Designing a minibinder for an HPt domain-containing protein

The target is an HPt domain-containing protein from Saprospiraceae.

Target sequence: MEPSIDLTYIRRMAYMDDLLMVELLQNWVFDVNERIIFMEQAIQNNKSHHFFKIIHEIKTSFLIIGSGHGLKYCEFLMLNLSNGETLTHQDILKLKDIYTEIVQTIAIQKLNLKLI

Starting binder: DIIKALKRLYESLKEAREAVQEELRKLRKRKKKDGNDEEIEEQIKQLEKEEDRLDAAMYVIKNILDILEKRLKR

Backbone model:
């Protein structure tokens, strides 16, 4: 069983401060959701010149949260874009599934921090 | 002051990121001219990983700065 995220990096940056950690995770959740919305809008409006940059930003977000699955999927999409392929609605649905699973994991982690 | 130190770190990371981006530009230009060269490909891959790490660090430092500055508004 692989962990969906690895919080080692972000805990190190938070200097083991649980309150700062919670705020960083909340910011992460909001920021990535906004990036996904921008990507959906870019696909709907055929603004393909934005695709590579938006995917790269989301890839960096998955790196921060330690999501190997998310990181690999973004790398796959970026390779396809480099080969002249485009982004589809199905690509976004898979990205949303990965994001949603991470959000659920984060919610559990935040609950554990508050109970301690 | 921790906020001033973090701002200096952020600017240092930004400068490092710009240097990595410039080196990537040079390597990608050479790849275009020279074709398939496994050494250049590996160098590009390593620099792309470094750029990713710098992006991640800059994001987290910026968020920490924003949080700490909000705490000082009181």
């Amino acid at each position: 069983m692989e962990p969906s995220i690895d919080l080692t990096y972000i805990r190190r940056m938070a200097y083991m401060d649980d309150l700062l950690m919670v705020e960083l995770l909340q910011n992460w959740v909001f920021d990535v959701n906004e990036r996904i919305i921008f990507m959906e809008q870019a696909i709907q409006n055929n603004k393909s010149h934005h695709f590579f940059k938006i995917i790269h930003e989301i890839k960096t977000s998955f790196l921060i949260i330690g999501s190997g699955h998310g990181l690999k999927y973004c790398e796959f999409l970026m390779l396809n874009l480099s080969n002249g392929e485009t982004l589809t609605h199905q690509d976004i649905l898979k990205l949303k599934d990965i994001y949603t699973e991470i959000v659920q994991t984060i919610a559990i982690q935040k609950l554990n921090l508050k109970l301690i | 002051d921790i906020i001033k130190a973090l701002k200096r770190l952020y600017e240092s990371l930004k400068e490092a990121r710009e240097a990595v981006q410039e080196e990537l530009r040079k390597l990608r230009k050479r790849k275009k001219k020279d074709g398939n060269d496994e050494e250049i490909e590996e160098q590009i891959k390593q620099l792309e990983k470094e750029e990713d790490r710098l992006d991640a660090a800059m994001y987290v430092i910026k968020n920490i700065l924003d949080i700490l500055e909000k705490r000082l508004k009181r």

Every structure and binding effect described here is computed, not measured.

How does Ile67Val affect the binder's recognition of the target?

Prediction: Recognition suffers relative to the reference, the best design so far, which here is the starting binder. Ile67, on the binder's second helix, packs against target Leu20, Glu23 and Leu24. Valine is one carbon shorter and may fill this space less well, though the variant yields no reliable pose to confirm it.

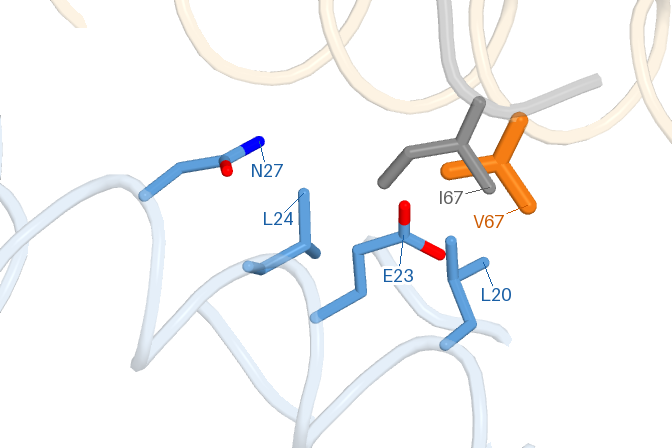
Ile67Val beside target Leu20, Glu23, Leu24 and Asn27, with the old side chain gray, the new one orange and target residues blue. Each close-up shows one of several predicted models, with close polar atoms joined by dashes; some don't hold up in repeat predictions, and the text doesn't count them.

Is there any binding benefit from Leu68His?

Prediction: Yes, a computed benefit. Leu68, on the second helix, has no consistent contact, whereas histidine grazes target Tyr15 and may suit its polar aromatic side chain. Binder Ile2 also gains packing against Tyr15, while binder Ile64 loses touch with target Met13. This variant becomes the reference.

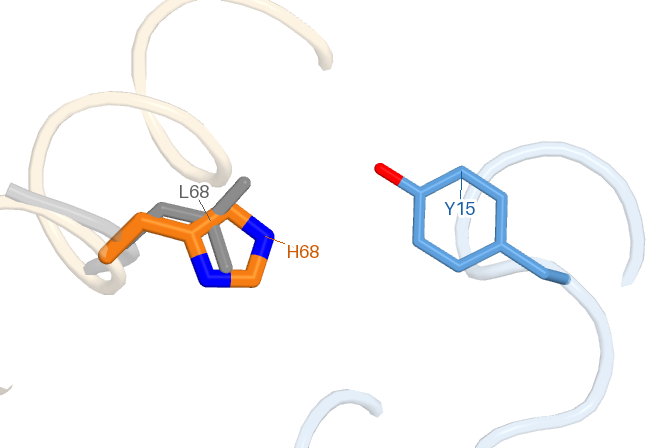
Leu68His beside target Tyr15.

True or false: Arg53Gln+Ile64Ser binds less tightly than the reference.

Prediction: True, far less tightly in the model, with no dependable pose. Both sites are on the second helix. Arg53 only brushes target Tyr9 and Leu63, but binder Ile64 rests against target Leu20 and Leu24. A small polar serine on that greasy patch is the likelier problem, although the pair cannot establish this.

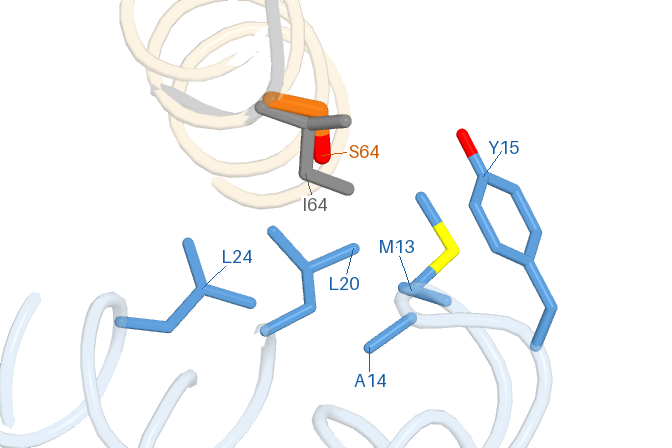
Ile64Ser overlaid on the reference pose, near target Met13, Leu20 and Leu24.

Does Asp55Asn+Asn63His reduce affinity for the target?

Prediction: Yes, expected affinity falls sharply, and the binder's placement becomes uncertain. On the second helix, Asp55 lightly touches target His56 and Thr60, while Asn63 packs against target Leu24 and hydrogen-bonds to Asn27. One mutation removes a charge and the other adds a ring, so the cause is unresolved.

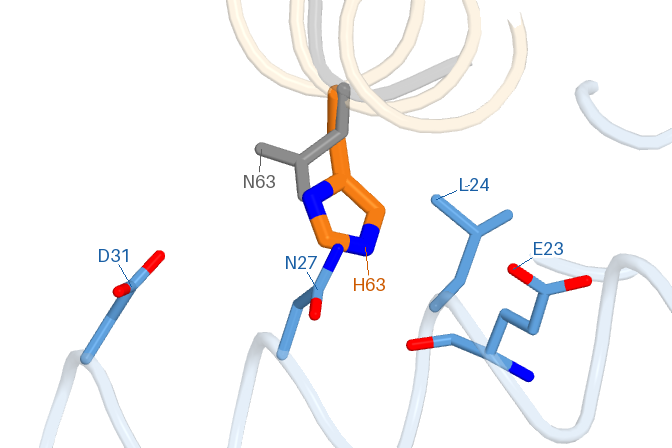
Asn63His overlaid on the reference pose, near target Leu24, Asn27 and Asp31.

Does Glu41Leu+Arg71Trp weaken or strengthen binding?

Prediction: It greatly weakens modelled binding, leaving no trustworthy pose. Glu41, early in the second helix, has no lasting target contact. Arg71, near the helix's end, forms a salt bridge with target Glu23. Tryptophan cannot keep that bridge, but neither mutation can be singled out.

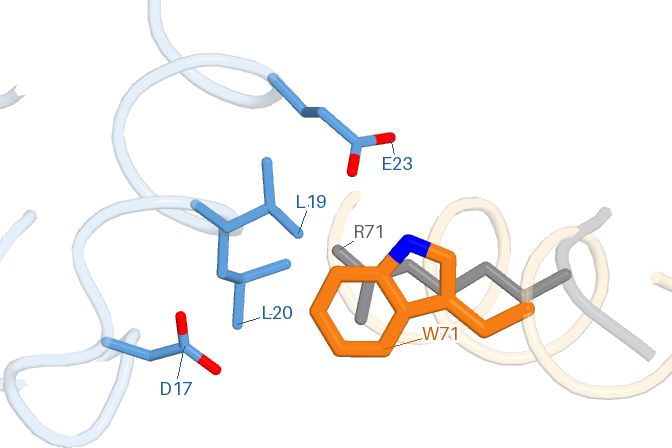
Arg71Trp overlaid on the reference pose, near target Leu19, Leu20 and Glu23.

What does Leu9Lys+Tyr59Trp do to target recognition?

Prediction: Recognition improves. Binder position 9, on the first helix, has no regular contact with either side chain. On the second helix, Tyr59 hydrogen-bonds to target Asp31 and packs against Asp31 and target Ile64. Tryptophan keeps the hydrogen bond and the Ile64 contact, and adds packing against target Asn27 and Trp28.

The broader ring plausibly explains the gain, though it is not tested alone. Binder Val60 loses contact with target Ile64, and binder Asn63 with target Leu24. Both mutations join the reference.

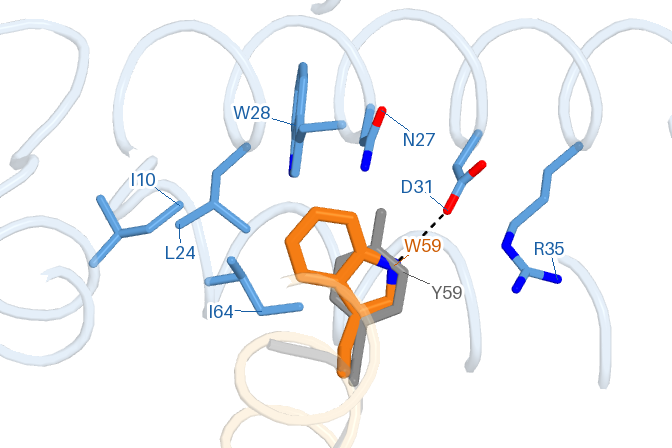
Tyr59Trp among target Asn27, Trp28, Asp31 and Ile64.

Does binding benefit from Glu51Ser+Ala57Val?

Prediction: No, the pair is a predicted liability. Both sites lie on the second helix, and position 51 makes no steady contact before or after. Ala57 skims target Tyr9, while the larger valine packs against it. That added contact does not explain the loss. One possibility is that serine and valine both favor a helix less than the residues they replace.

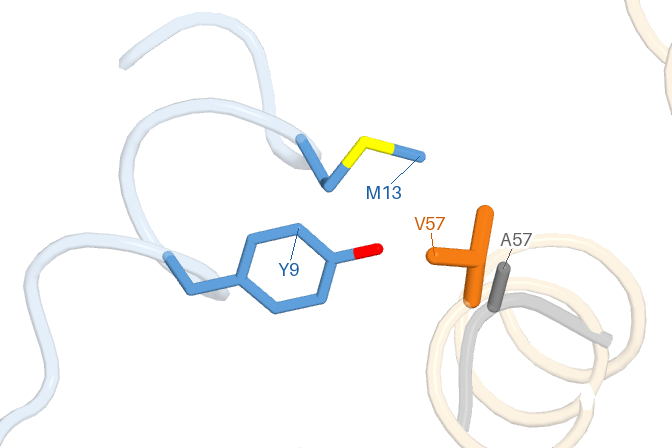
Ala57Val beside target Tyr9 and Met13.

True or false: Trp59Leu+Val60Trp binds less tightly than the reference.

Prediction: True, computed binding is much weaker, and no convincing pose emerges. Leucine cannot supply Trp59's hydrogen bond to target Asp31 or its broad ring surface. Next door, compact Val60 sits against target Met13, where tryptophan may be too bulky. Either change could be responsible.

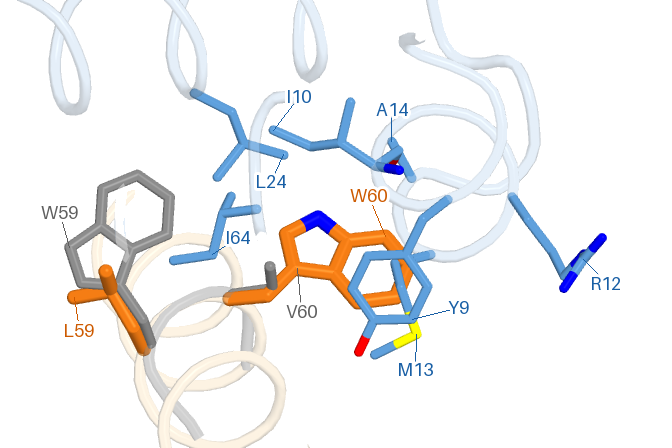
Trp59Leu+Val60Trp overlaid on the reference pose, near target Tyr9, Met13, Leu24 and Ile64.

Does Asn63Ser+Ile67Asp lower the binder's affinity?

Prediction: Yes, expected affinity drops steeply, with no reliable pose. Serine may be too short to preserve binder Asn63's hydrogen bond to target Asn27. Aspartate puts a negative charge where Ile67 meets target Leu20, Leu24 and the acidic Glu23. Together with the valine result, this suggests that position 67 needs a sizable hydrophobic side chain.

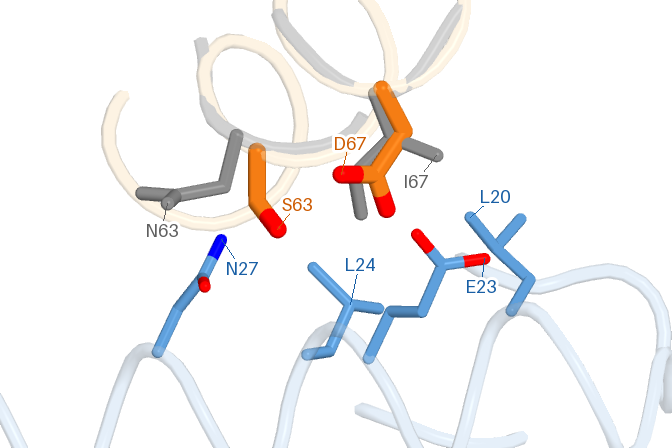
Asn63Ser+Ile67Asp overlaid on the reference pose, near target Leu20, Glu23, Leu24 and Asn27.

Is binding weakened or strengthened by Asn63His+Arg71Trp?

Prediction: Modelled binding strengthens. His63 keeps the hydrogen bond to target Asn27 and also packs against it. Trp71 exchanges the salt bridge with target Glu23 for packing against Leu19, Leu20 and Glu23, probably covering exposed hydrophobic surface. Binder Val60 regains contact with target Ile64. Both mutations are carried forward, with the credit undivided.

Each appeared earlier in a much poorer variant. Their former partners, Asp55Asn and Glu41Leu, may have caused those losses, but the reference has since gained Lys9 and Trp59, so context may also matter.

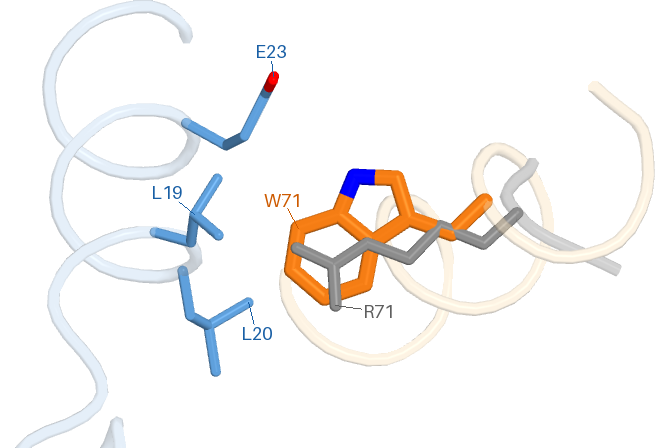
Arg71Trp beside target Leu19, Leu20 and Glu23.

How well is the target recognized after Ile64Ser+Lys70Arg?

Prediction: Recognition suffers badly, and the pose is uncertain. Lys70, late in the second helix, forms a salt bridge with target Glu23, which arginine could in principle preserve. Suspicion falls more on serine, which removes the hydrophobic bulk that binder Ile64 presents to target Leu20 and Leu24.

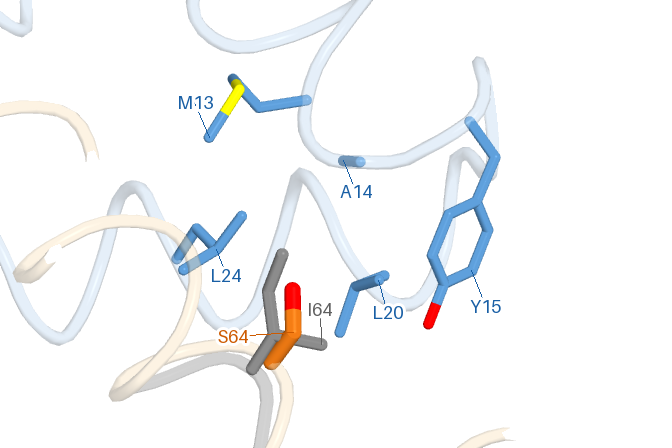
Ile64Ser overlaid on the reference pose, near target Met13, Leu20 and Leu24.

Does Ile64Ser alone bring any binding benefit?

Prediction: None; it is a severe predicted liability, again without a dependable pose. This mutation is therefore enough to cause a large loss, most likely because serine leaves target Leu20 and Leu24 without a nonpolar partner.

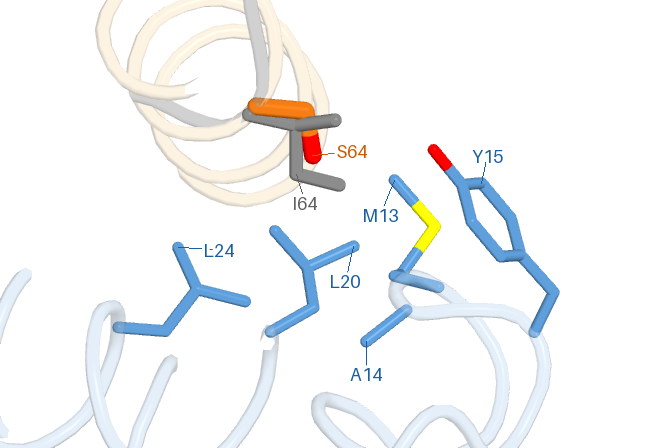
Ile64Ser overlaid on the reference pose, with target Ala14, Tyr15, Leu20 and Leu24.

True or false: on the present reference, Arg53Gln+Ile64Ser binds less tightly.

Prediction: True, far less tightly by computation, with no credible pose. Binder Arg53 now only grazes target Leu63, while binder Ile64 still lies against the target's Leu20 and Leu24. Ile64Ser suffices to explain the result, so little can be learned about glutamine.

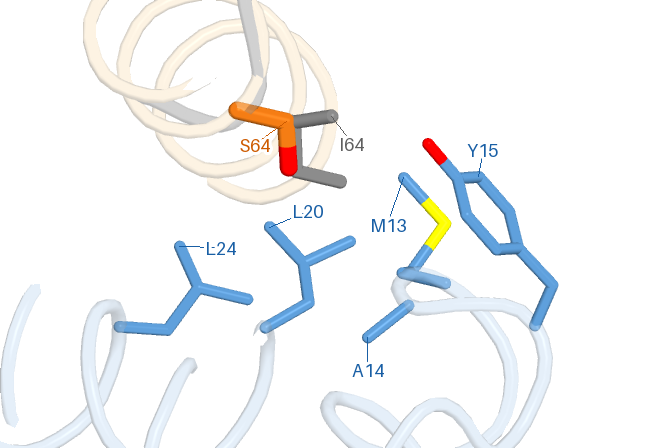
Ile64Ser overlaid on the reference pose, beside target Met13, Leu20 and Leu24.

Does Lys70Arg+Lys73Ala reduce affinity for the target?

Prediction: No, expected affinity seems steady. Arg70 maintains the salt bridge with target Glu23, suggesting that either positive side chain serves. Position 73, at the tip of the second helix, has no consistent contact as lysine or alanine. The reference is unchanged.

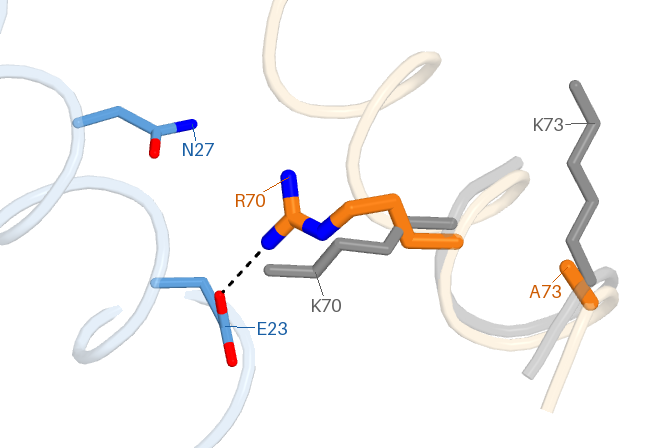
Lys70Arg+Lys73Ala, shown with target Glu23 and Asn27.

Does Leu6Phe+Ala56Ser weaken or strengthen binding?

Prediction: It weakens modelled binding severely, and the binder cannot be placed with confidence. Leu6, on the first helix, just brushes target Tyr15, while Ala56, on the second, packs against target Ile64. Phenylalanine might crowd its surroundings, or serine's hydroxyl might sit poorly against a hydrophobic residue. The pair does not distinguish these possibilities.

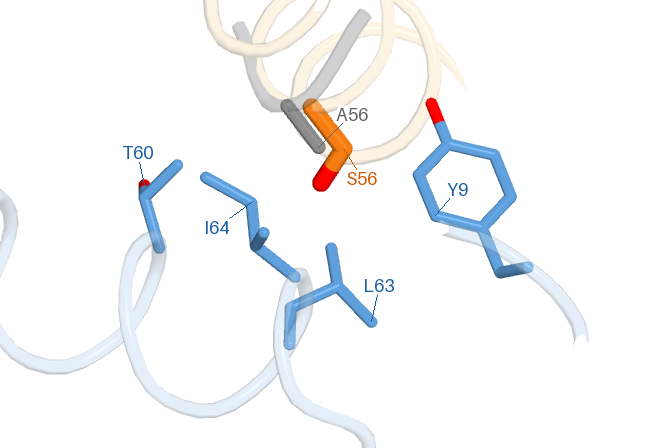
Ala56Ser overlaid on the reference pose, near target Tyr9, Thr60, Leu63 and Ile64.

What effect does Asp52Ser+His63Glu have on recognition?

Prediction: Recognition suffers greatly, with no reliable pose. Asp52, on the second helix, hydrogen-bonds to target His56 and forms a salt bridge with target Lys59, which neutral serine cannot retain. Glutamate replaces the His63 ring that contacts target Asn27, bringing negative charge near the target's Glu23. Both changes could contribute.

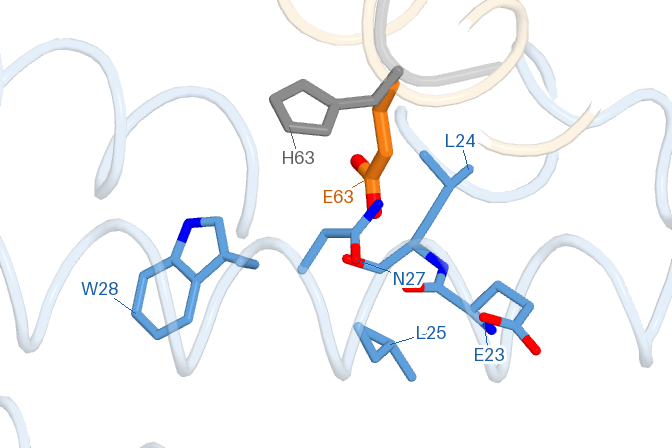
His63Glu overlaid on the reference pose, near target Glu23, Leu24 and Asn27.

The best design overall carries Leu9Lys+Tyr59Trp+Asn63His+Leu68His+Arg71Trp. It is predicted to bind far better than the starting binder, with a confidently modelled interface in which His68 hydrogen-bonds to target Tyr15 and packs against Leu20.

Final binder: DIIKALKRKYESLKEAREAVQEELRKLRKRKKKDGNDEEIEEQIKQLEKEEDRLDAAMWVIKHILDIHEKWLKR

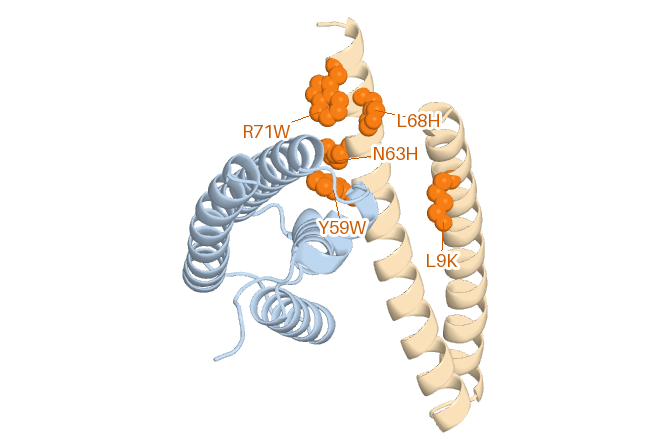
The final complex, with the target pale blue, the binder pale orange and side chains that differ from the start as orange spheres.

What does this target want from a binder? The predictions favor a hydrophobic face on the second helix. Binder Ile64 and Ile67 cover target Leu20 and Leu24 and have the clearest support, since each is tested alone. Binder Val60 and Ile61 meet target Met13, while binder Ala56 and Val60 meet target Ile64.

Around that core, the predictions favor rings: binder Trp59 against target Trp28 and Asp31, His63 against Asn27, His68 against Tyr15, and Trp71 over Leu19 and Leu20. Of these, only His68 is introduced alone. The best design also pairs binder Asp52 with target His56 and Lys59, and a positive side chain at binder position 70 with target Glu23.

The predictions argue most directly against serine at binder position 64 and valine at 67. Paired mutations give less certain warnings against acidic residues at 63 or 67, serine at 52 or 56, moving the tryptophan from 59 to 60, and assuming that an extra contact, as at 57, means an improvement.